Designing a nanobody against a HemY homolog

The target was a homolog of the E. coli HemY protein from Enterobacteriaceae, possibly a single domain of it: MGDRPLLWSTLGQSLMKHGEWQEATLAFRAALKQRPDAYDYAWLADALDRLHQPEEAATMRRDGLMLTLQNNNPPQ

The starting nanobody, numbered sequentially along its chain, was: EVQLVESGGGLVQAGGSLRLFCAASGFLSSDYDMAWLRQAPGKRREWVALILESGRIFYADSVKDRFTISRDNAKNTVSLQMNSLKPEDTAIYFCARRLDDGRFLWGQGTQVTVSS

The predicted pose of the binder on its target:
């Protein structure tokens, strides 16, 4: 049983390494469409910054942060 | 090691104001994501306000235009000014700060009670 979101995320990271920012956003969005993931939100935000889209990048960082906070509990 | 400490909670009448503070007890980098969250009795914890490392700020719709988050990196503090308080704002308020490894430091929480 393959992990399709991981394949898209790995493709996105390779595209970032090669400076293909727009294509990287498509790959990370494909991964996020299948499941939320804080790393993919952060990568997407980085790609959007490279594309000079700072408002959308900030929104993606917000979404990643909210996901992380939902999965962490305060000390009792 | 490093701890976060909330302060400024208390009892206030509806329509009133409170200012919460969150201070770190040790060294942390000056550029960090920071959040205020709250949890009312019997309810899930919800985020209230976020300030990103970049300085970008977000508010939950329920508190927008009433609450203001601010960060003083020199003092390693974050505050939450809460105006026009309503009974539904009654909760334990927590601050949380993102660490470099992606985990969050949490404070102990401070009780805010808004009476009608």
């Amino acid at each position: 049983m393959g992990d399709r979101p991981l394949l898209w995320s790995t493709l996105g990271q390779s595209l970032m390494k090669h400076g293909e920012w727009q294509e990287a956003t498509l790959a990370f969005r494909a991964a996020l469409k299948q499941r939320p993931d804080a790393y993919d939100y952060a990568w997407l935000a980085d790609a959007l910054d490279r594309l000079h889209q700072p408002e959308e990048a900030a929104t993606m960082r917000r979404d990643g942060l909210m996901l992380t906070l939902q999965n962490n509990n305060p000390p009792q | 090691e490093v701890q976060l400490v909330e302060s400024g909670g208390g009892l206030v009448q509806a329509g009133g104001s409170l200012r919460l503070f969150c201070a770190a007890s040790g060294f942390l980098s000056s550029d960090y994501d920071m959040a205020w969250l709250r949890q009312a009795p019997g309810k899930r914890r919800e985020w209230v306000a976020l300030i990103l490392e970049s300085g970008r700020i977000f508010y939950a719709d329920s508190v927008k235009d009433r609450f203001t988050i601010s960060r003083d990196n020199a003092k390693n503090t974050v505050s939450l000014q809460m105006n026009s308080l309503k009974p539904e704002d009654t909760a334990i308020y927590f601050c949380a700060r993102r660490l470099d490894d992606g985990r969050f430091l949490w404070g102990q929480g401070t009780q805010v009670t808004v009476s009608s």

All structures and binding outcomes here were computed, not measured.

The first round changed the binder's phenylalanine 58 to leucine, alanine 96 to threonine and arginine 98 to methionine, and predicted binding was reduced. In CDR2, Phe58 had rested against the target's Ala58 and Arg62, while Ala96 and Arg98 in CDR3 had only grazed its Leu69 and Leu65. The variant could not be placed reliably, and no single substitution could be blamed.

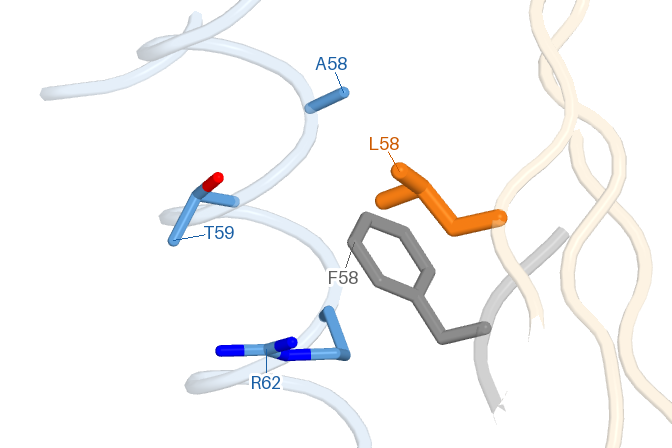
Phenylalanine 58 to leucine near the target's Ala58, Thr59 and Arg62, with the old side chain gray, the new one orange and target residues blue. The close-ups each come from a single predicted structure, whose polar contacts are dashed; the text goes by what most predictions agree on, which may be fewer bonds.

Changing leucine 50 to lysine in CDR2 lowered predicted affinity. Leu50 had lain against the target's Arg62 and Leu65. The variant's pose was uncertain, but a positive charge would plausibly be unwelcome between an arginine and a leucine.

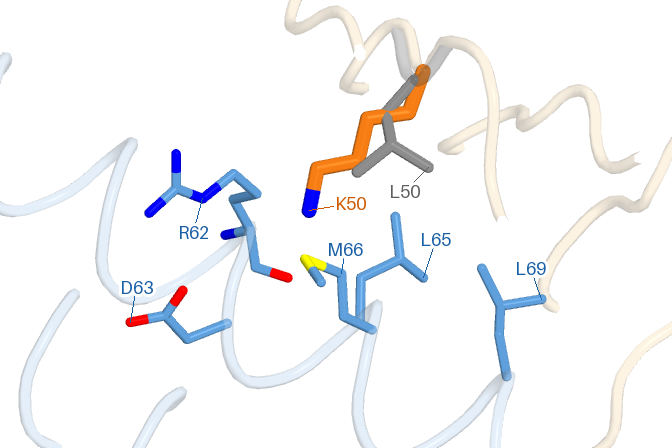
Leucine 50 to lysine, overlaid on the earlier pose, near the target's Arg62, Leu65 and Met66.

With arginine 56 changed to isoleucine, also in CDR2, predicted binding was essentially unchanged. Isoleucine kept the contact with the target's Ala58 but gave up a salt bridge to Glu55, suggesting that the charge pair was dispensable.

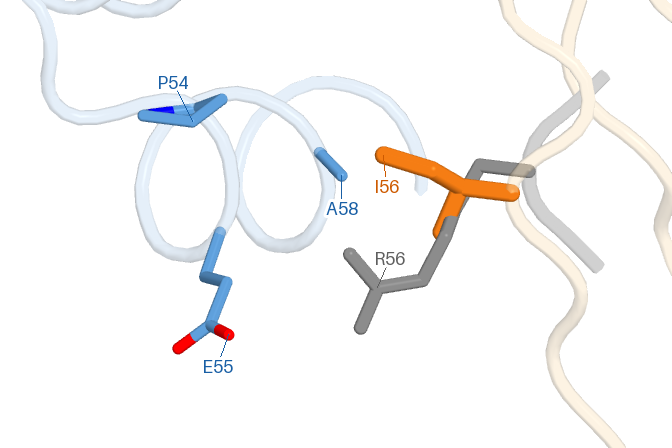
Arginine 56 to isoleucine beside the target's Pro54, Glu55 and Ala58.

Next came phenylalanine 58 to tyrosine, which was predicted to bind worse. No dependable pose emerged, so it was unclear why adding a hydroxyl to the ring beside the target's Ala58 and Arg62 hurt. The parent sequence was still the starting nanobody.

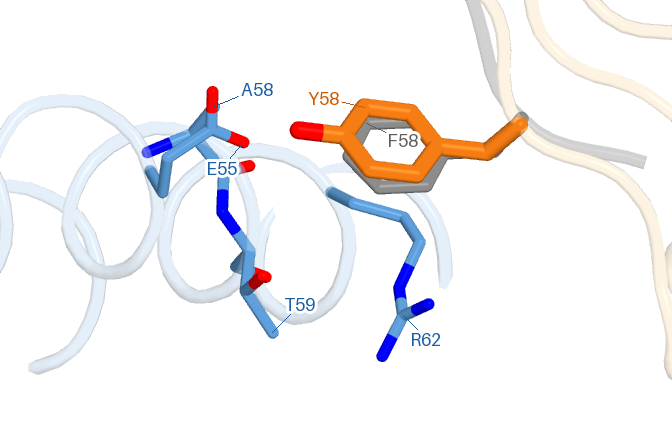
Phenylalanine 58 to tyrosine near the target's Ala58, Thr59 and Arg62.

When arginine 56 was changed to tyrosine, computed binding went up sharply. The salt bridge gave way to a ring lying against the target's Pro54, Glu55 and Ala58. A flat side chain may have covered this helical surface better than arginine or isoleucine. Tyr56 entered the parent sequence.

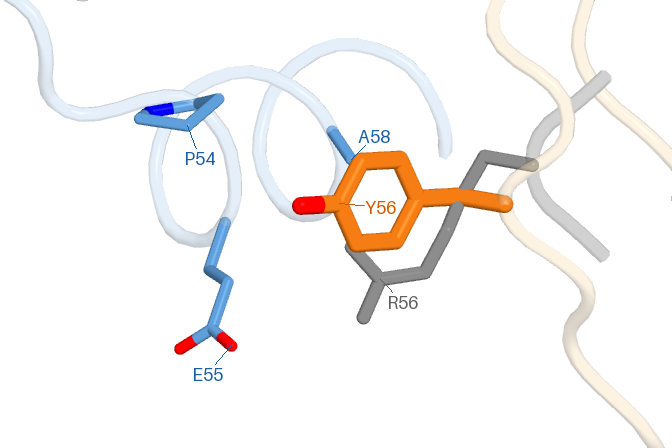
Arginine 56 to tyrosine beside the target's Pro54, Glu55 and Ala58.

Substituting phenylalanine 104 to valine in CDR3 improved predicted binding. The ring had touched the target's Leu65, Thr68 and Leu69, whereas valine met Leu69 and Asn72. The smaller hydrophobic group perhaps fitted more easily where the target's helix ended, and it was kept.

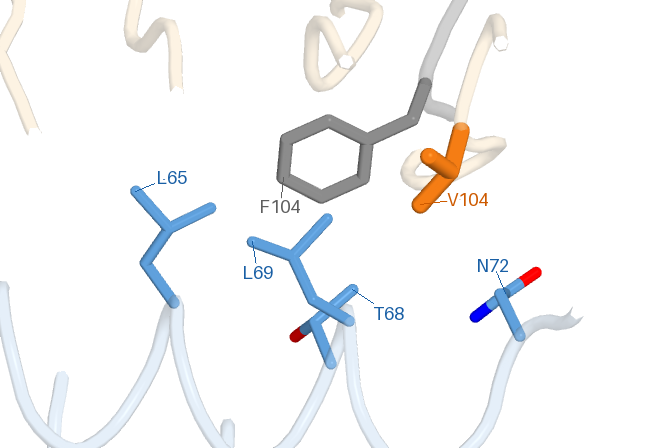
Phenylalanine 104 to valine near the target's Leu65, Thr68, Leu69 and Asn72.

A round combining aspartate 33 to phenylalanine, leucine 52 to glutamate and tyrosine 56 to phenylalanine came out far behind in the prediction. In CDR1, Phe33 added the target's Leu69 to an existing Leu65 contact. Glu52 in CDR2 still touched Ala58, and Phe56 still touched Glu55 and Ala58. These contacts did not explain the drop, although placing an acid against an alanine was one possible cost.

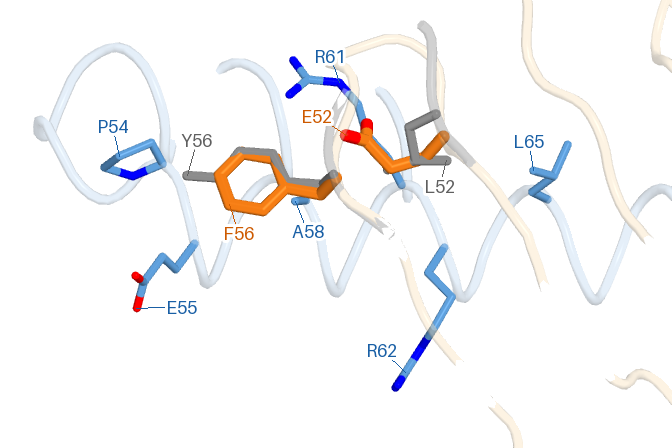
Tyrosine 56 to phenylalanine and leucine 52 to glutamate near the target's Glu55, Ala58 and Arg62.

Predicted affinity was much lower after changing alanine 96 to leucine. The larger side chain pressed on the target's Leu69, but the framework's Trp106 lost that same residue, and the framework's Arg45 lost the target's Pro74. The added bulk probably crowded its neighbors out of place.

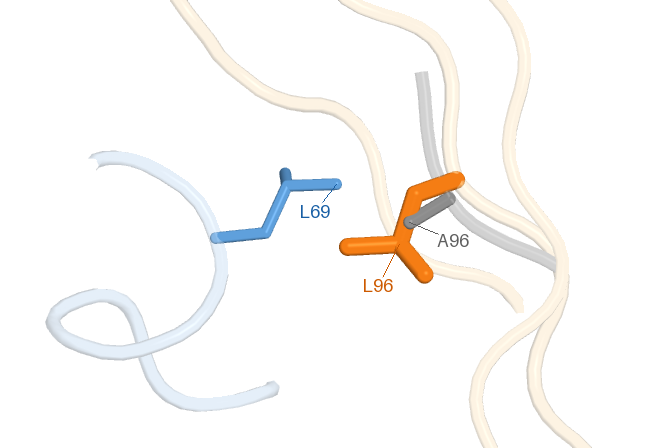
Alanine 96 to leucine beside the target's Leu69.

Changing tyrosine 56 to histidine left computed binding about level. Histidine stayed against the target's Ala58 and hydrogen-bonded to Glu55, consistent with a flat, partly polar ring suiting this spot. The parent sequence retained tyrosine.

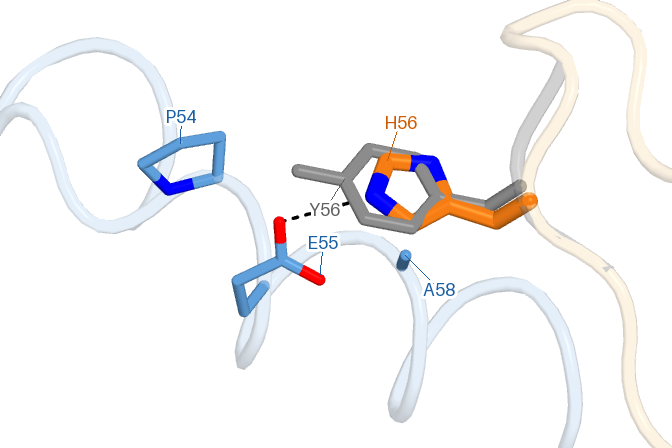
Tyrosine 56 to histidine beside the target's Pro54, Glu55 and Ala58.

The variant with aspartate 101 changed to asparagine in CDR3 was predicted to bind better. Aspartate had made no lasting contact, but asparagine reached the target's Ala38 and Tyr39 on another helix, and its backbone hydrogen-bonded to Thr68. The binder's Val104 also gained Thr68, while its Phe58 lost a contact with Thr59. Removing the charge likely let the loop settle onto the target, and Asn101 was carried forward.

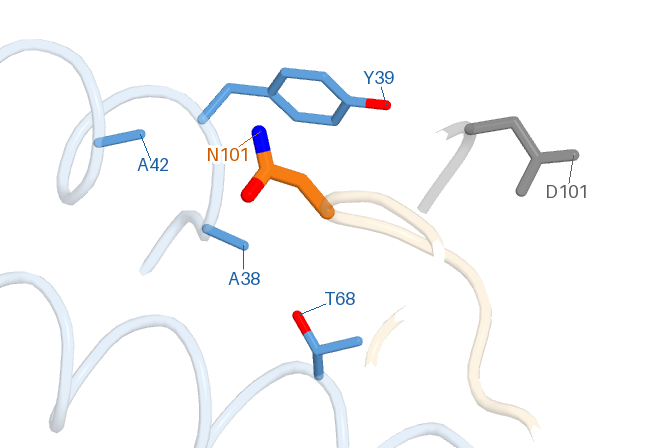
Aspartate 101 to asparagine near the target's Ala38, Tyr39 and Thr68, with the old binder overlaid on the new pose.

Computed binding went down when leucine 50 was changed to phenylalanine. The ring kept the target's Arg62 and Leu65 and added Met66 and Leu69, but the binder's Val104 lost Thr68. Broader contact in CDR2 may have come at the expense of CDR3's fit in this parent sequence.

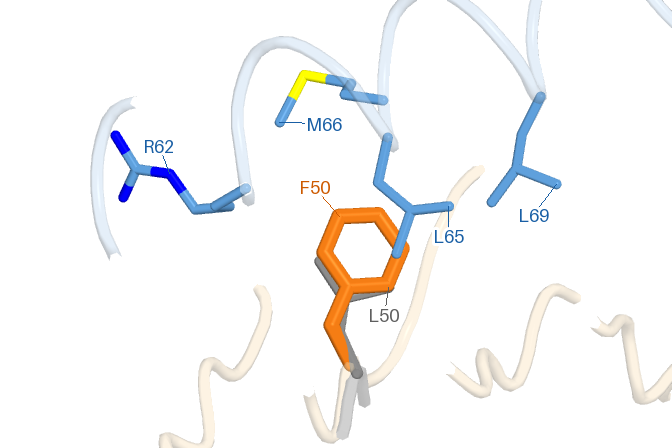
Leucine 50 to phenylalanine among the target's Arg62, Leu65, Met66 and Leu69.

Arginine 98 to glutamine reduced predicted binding. By this stage Arg98 lay along the target's Leu65 and Thr68. Glutamine reached only Leu65, and the binder's Val104 also slipped off Thr68, hinting that a long side chain helped to seat the loop.

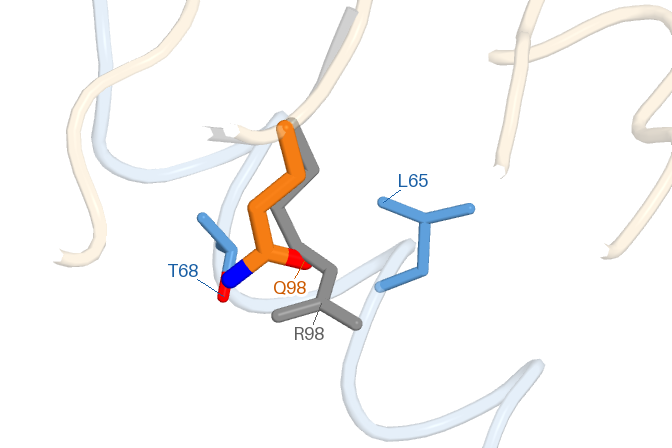
Arginine 98 to glutamine beside the target's Leu65 and Thr68.

With valine 104 changed to glutamine, predicted affinity was far lower. Both residues touched the target's Thr68, Leu69 and Asn72, and the binder's Ala96 gained Leu69. However, the framework's Arg45 and Trp106 lost hydrogen bonds to the target's Asn73, and its Phe94 lost Pro74. The longer, polar side chain seemed to unsettle the hold on the target's tail.

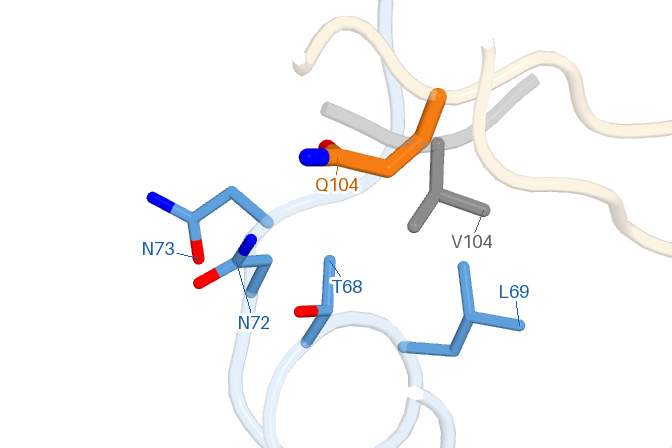
Valine 104 to glutamine near the target's Thr68, Leu69, Asn72 and Asn73.

Together, asparagine 101 to proline and glycine 102 to threonine came out ahead in the prediction. Proline added the target's Ala42 to Ala38 and Tyr39, threonine also met Tyr39, and the backbone hydrogen bonds to Thr68 and Asn72 survived. The binder's Asp33 lost Leu65 and its Arg98 lost Thr68. Extra contact or a stiffer loop could have helped, though the two substitutions were not separated. Both joined the parent sequence.

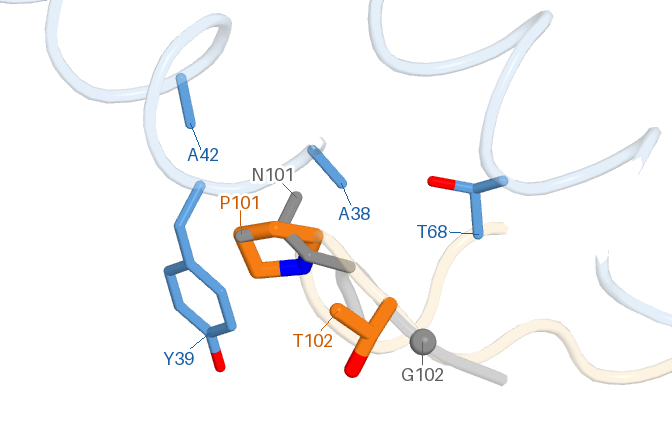
Asparagine 101 to proline and glycine 102 to threonine near the target's Ala38, Tyr39, Ala42 and Thr68.

On this new parent sequence, leucine 50 to phenylalanine left predicted binding about the same. The ring again added the target's Met66 and Leu69, this time without a loss elsewhere, so its effect appeared to depend on CDR3. Leucine stayed.

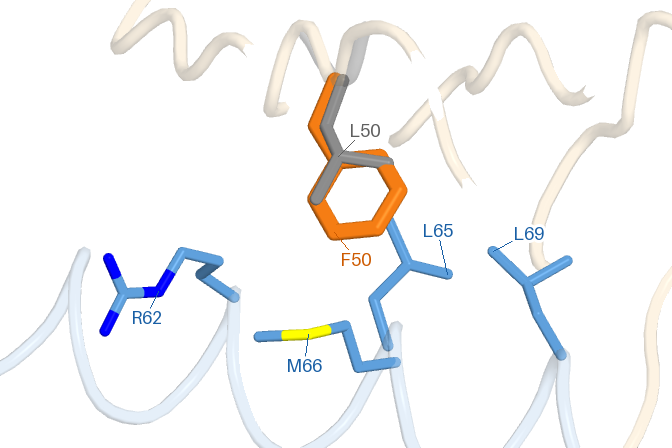
Leucine 50 to phenylalanine beside the target's Arg62, Leu65, Met66 and Leu69.

The combination of leucine 50 to asparagine, proline 101 to isoleucine and threonine 102 to serine was predicted to bind worse. Asn50 lost the target's Arg62, Ile101 lost Ala42 and Ser102 lost Tyr39, although the backbone hydrogen bonds held and the binder's Asp33 regained Leu65. Any of these losses could have contributed.

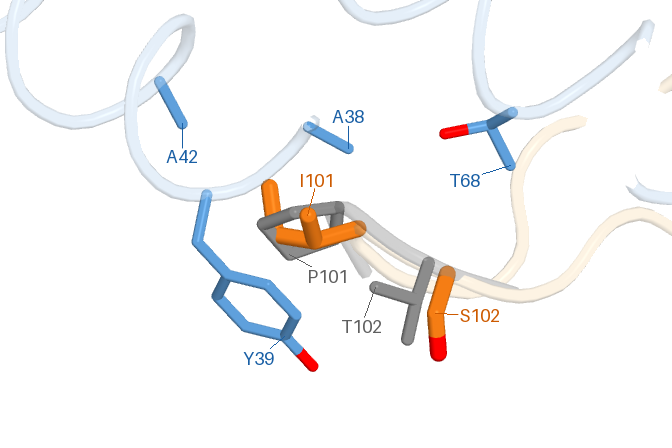
Proline 101 to isoleucine and threonine 102 to serine near the target's Ala38, Tyr39, Ala42 and Thr68.

Pairing arginine 98 to lysine with proline 101 to asparagine made little difference to predicted affinity. Lysine kept the target's Leu65, asparagine kept everything but Ala42, and the binder's Asp33 returned to Leu65. Neither proline nor its Ala42 contact looked essential, but the parent sequence stood.

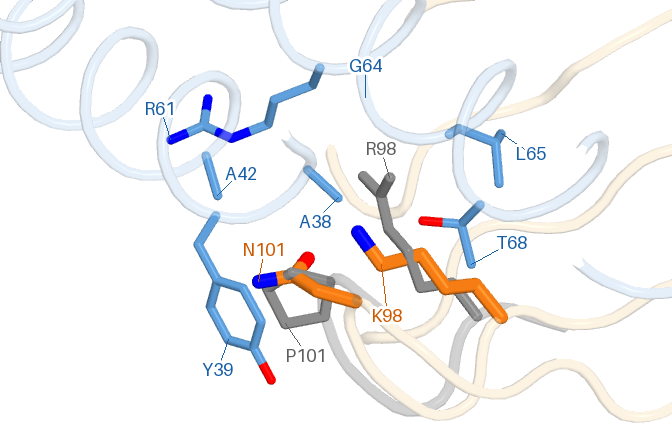
Proline 101 to asparagine and arginine 98 to lysine near the target's Ala38, Tyr39, Ala42 and Leu65.

With serine 29 changed to valine, leucine 50 to phenylalanine and leucine 99 to threonine, computed binding went up. Phe50 again spanned the target's Arg62, Leu65, Met66 and Leu69, while the binder's Arg98 regained Thr68 and its Pro101 lost Ala42. Position 29 in CDR1 and position 99 in CDR3 made no persistent contact before or after. Since Phe50 alone had been neutral, one or both may have helped indirectly, perhaps through loop shape. All three were kept.

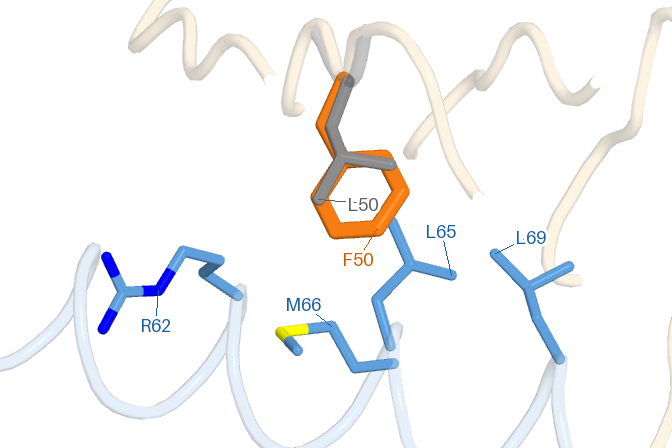
Leucine 50 to phenylalanine against the target's Arg62, Leu65, Met66 and Leu69.

That variant was the best overall, with a confidently modelled interface and far higher predicted affinity than the start. It carried Val29, Phe50, Tyr56, Thr99, Pro101, Thr102 and Val104: EVQLVESGGGLVQAGGSLRLFCAASGFLVSDYDMAWLRQAPGKRREWVAFILESGYIFYADSVKDRFTISRDNAKNTVSLQMNSLKPEDTAIYFCARRTDPTRVLWGQGTQVTVSS

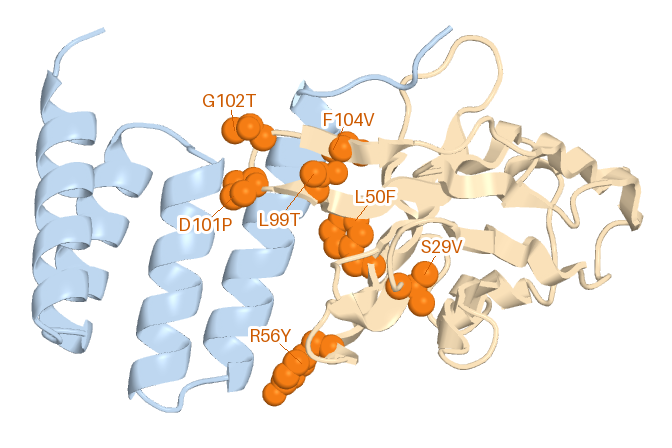
The final complex, with the target pale blue, the binder pale orange and side chains that differ from the start as orange spheres.

Against this target, the predictions favored a largely hydrophobic face along the helix from Pro54 to Leu69. In CDR2, that meant tyrosine or histidine at 56 over the target's Glu55 and Ala58, phenylalanine at 58, and leucine or, depending on context, phenylalanine at 50. In CDR3, they favored a long, basic residue at 98, a compact hydrophobic one at 104, and uncharged proline or asparagine at 101 with threonine at 102, facing the target's Tyr39 while their backbone bonded to Thr68 and Asn72.

The framework supplied the rest, with Leu37 and Trp47 on the target's Leu69 and Met66, and Arg45, Phe94 and Trp106 holding its tail around Pro74. The predictions disfavored lysine at 50, tyrosine at 58, aspartate at 101 and glutamine at 98. Above all, they argued against bulk at 96 and a long polar side chain at 104, both of which loosened the framework's modelled grip.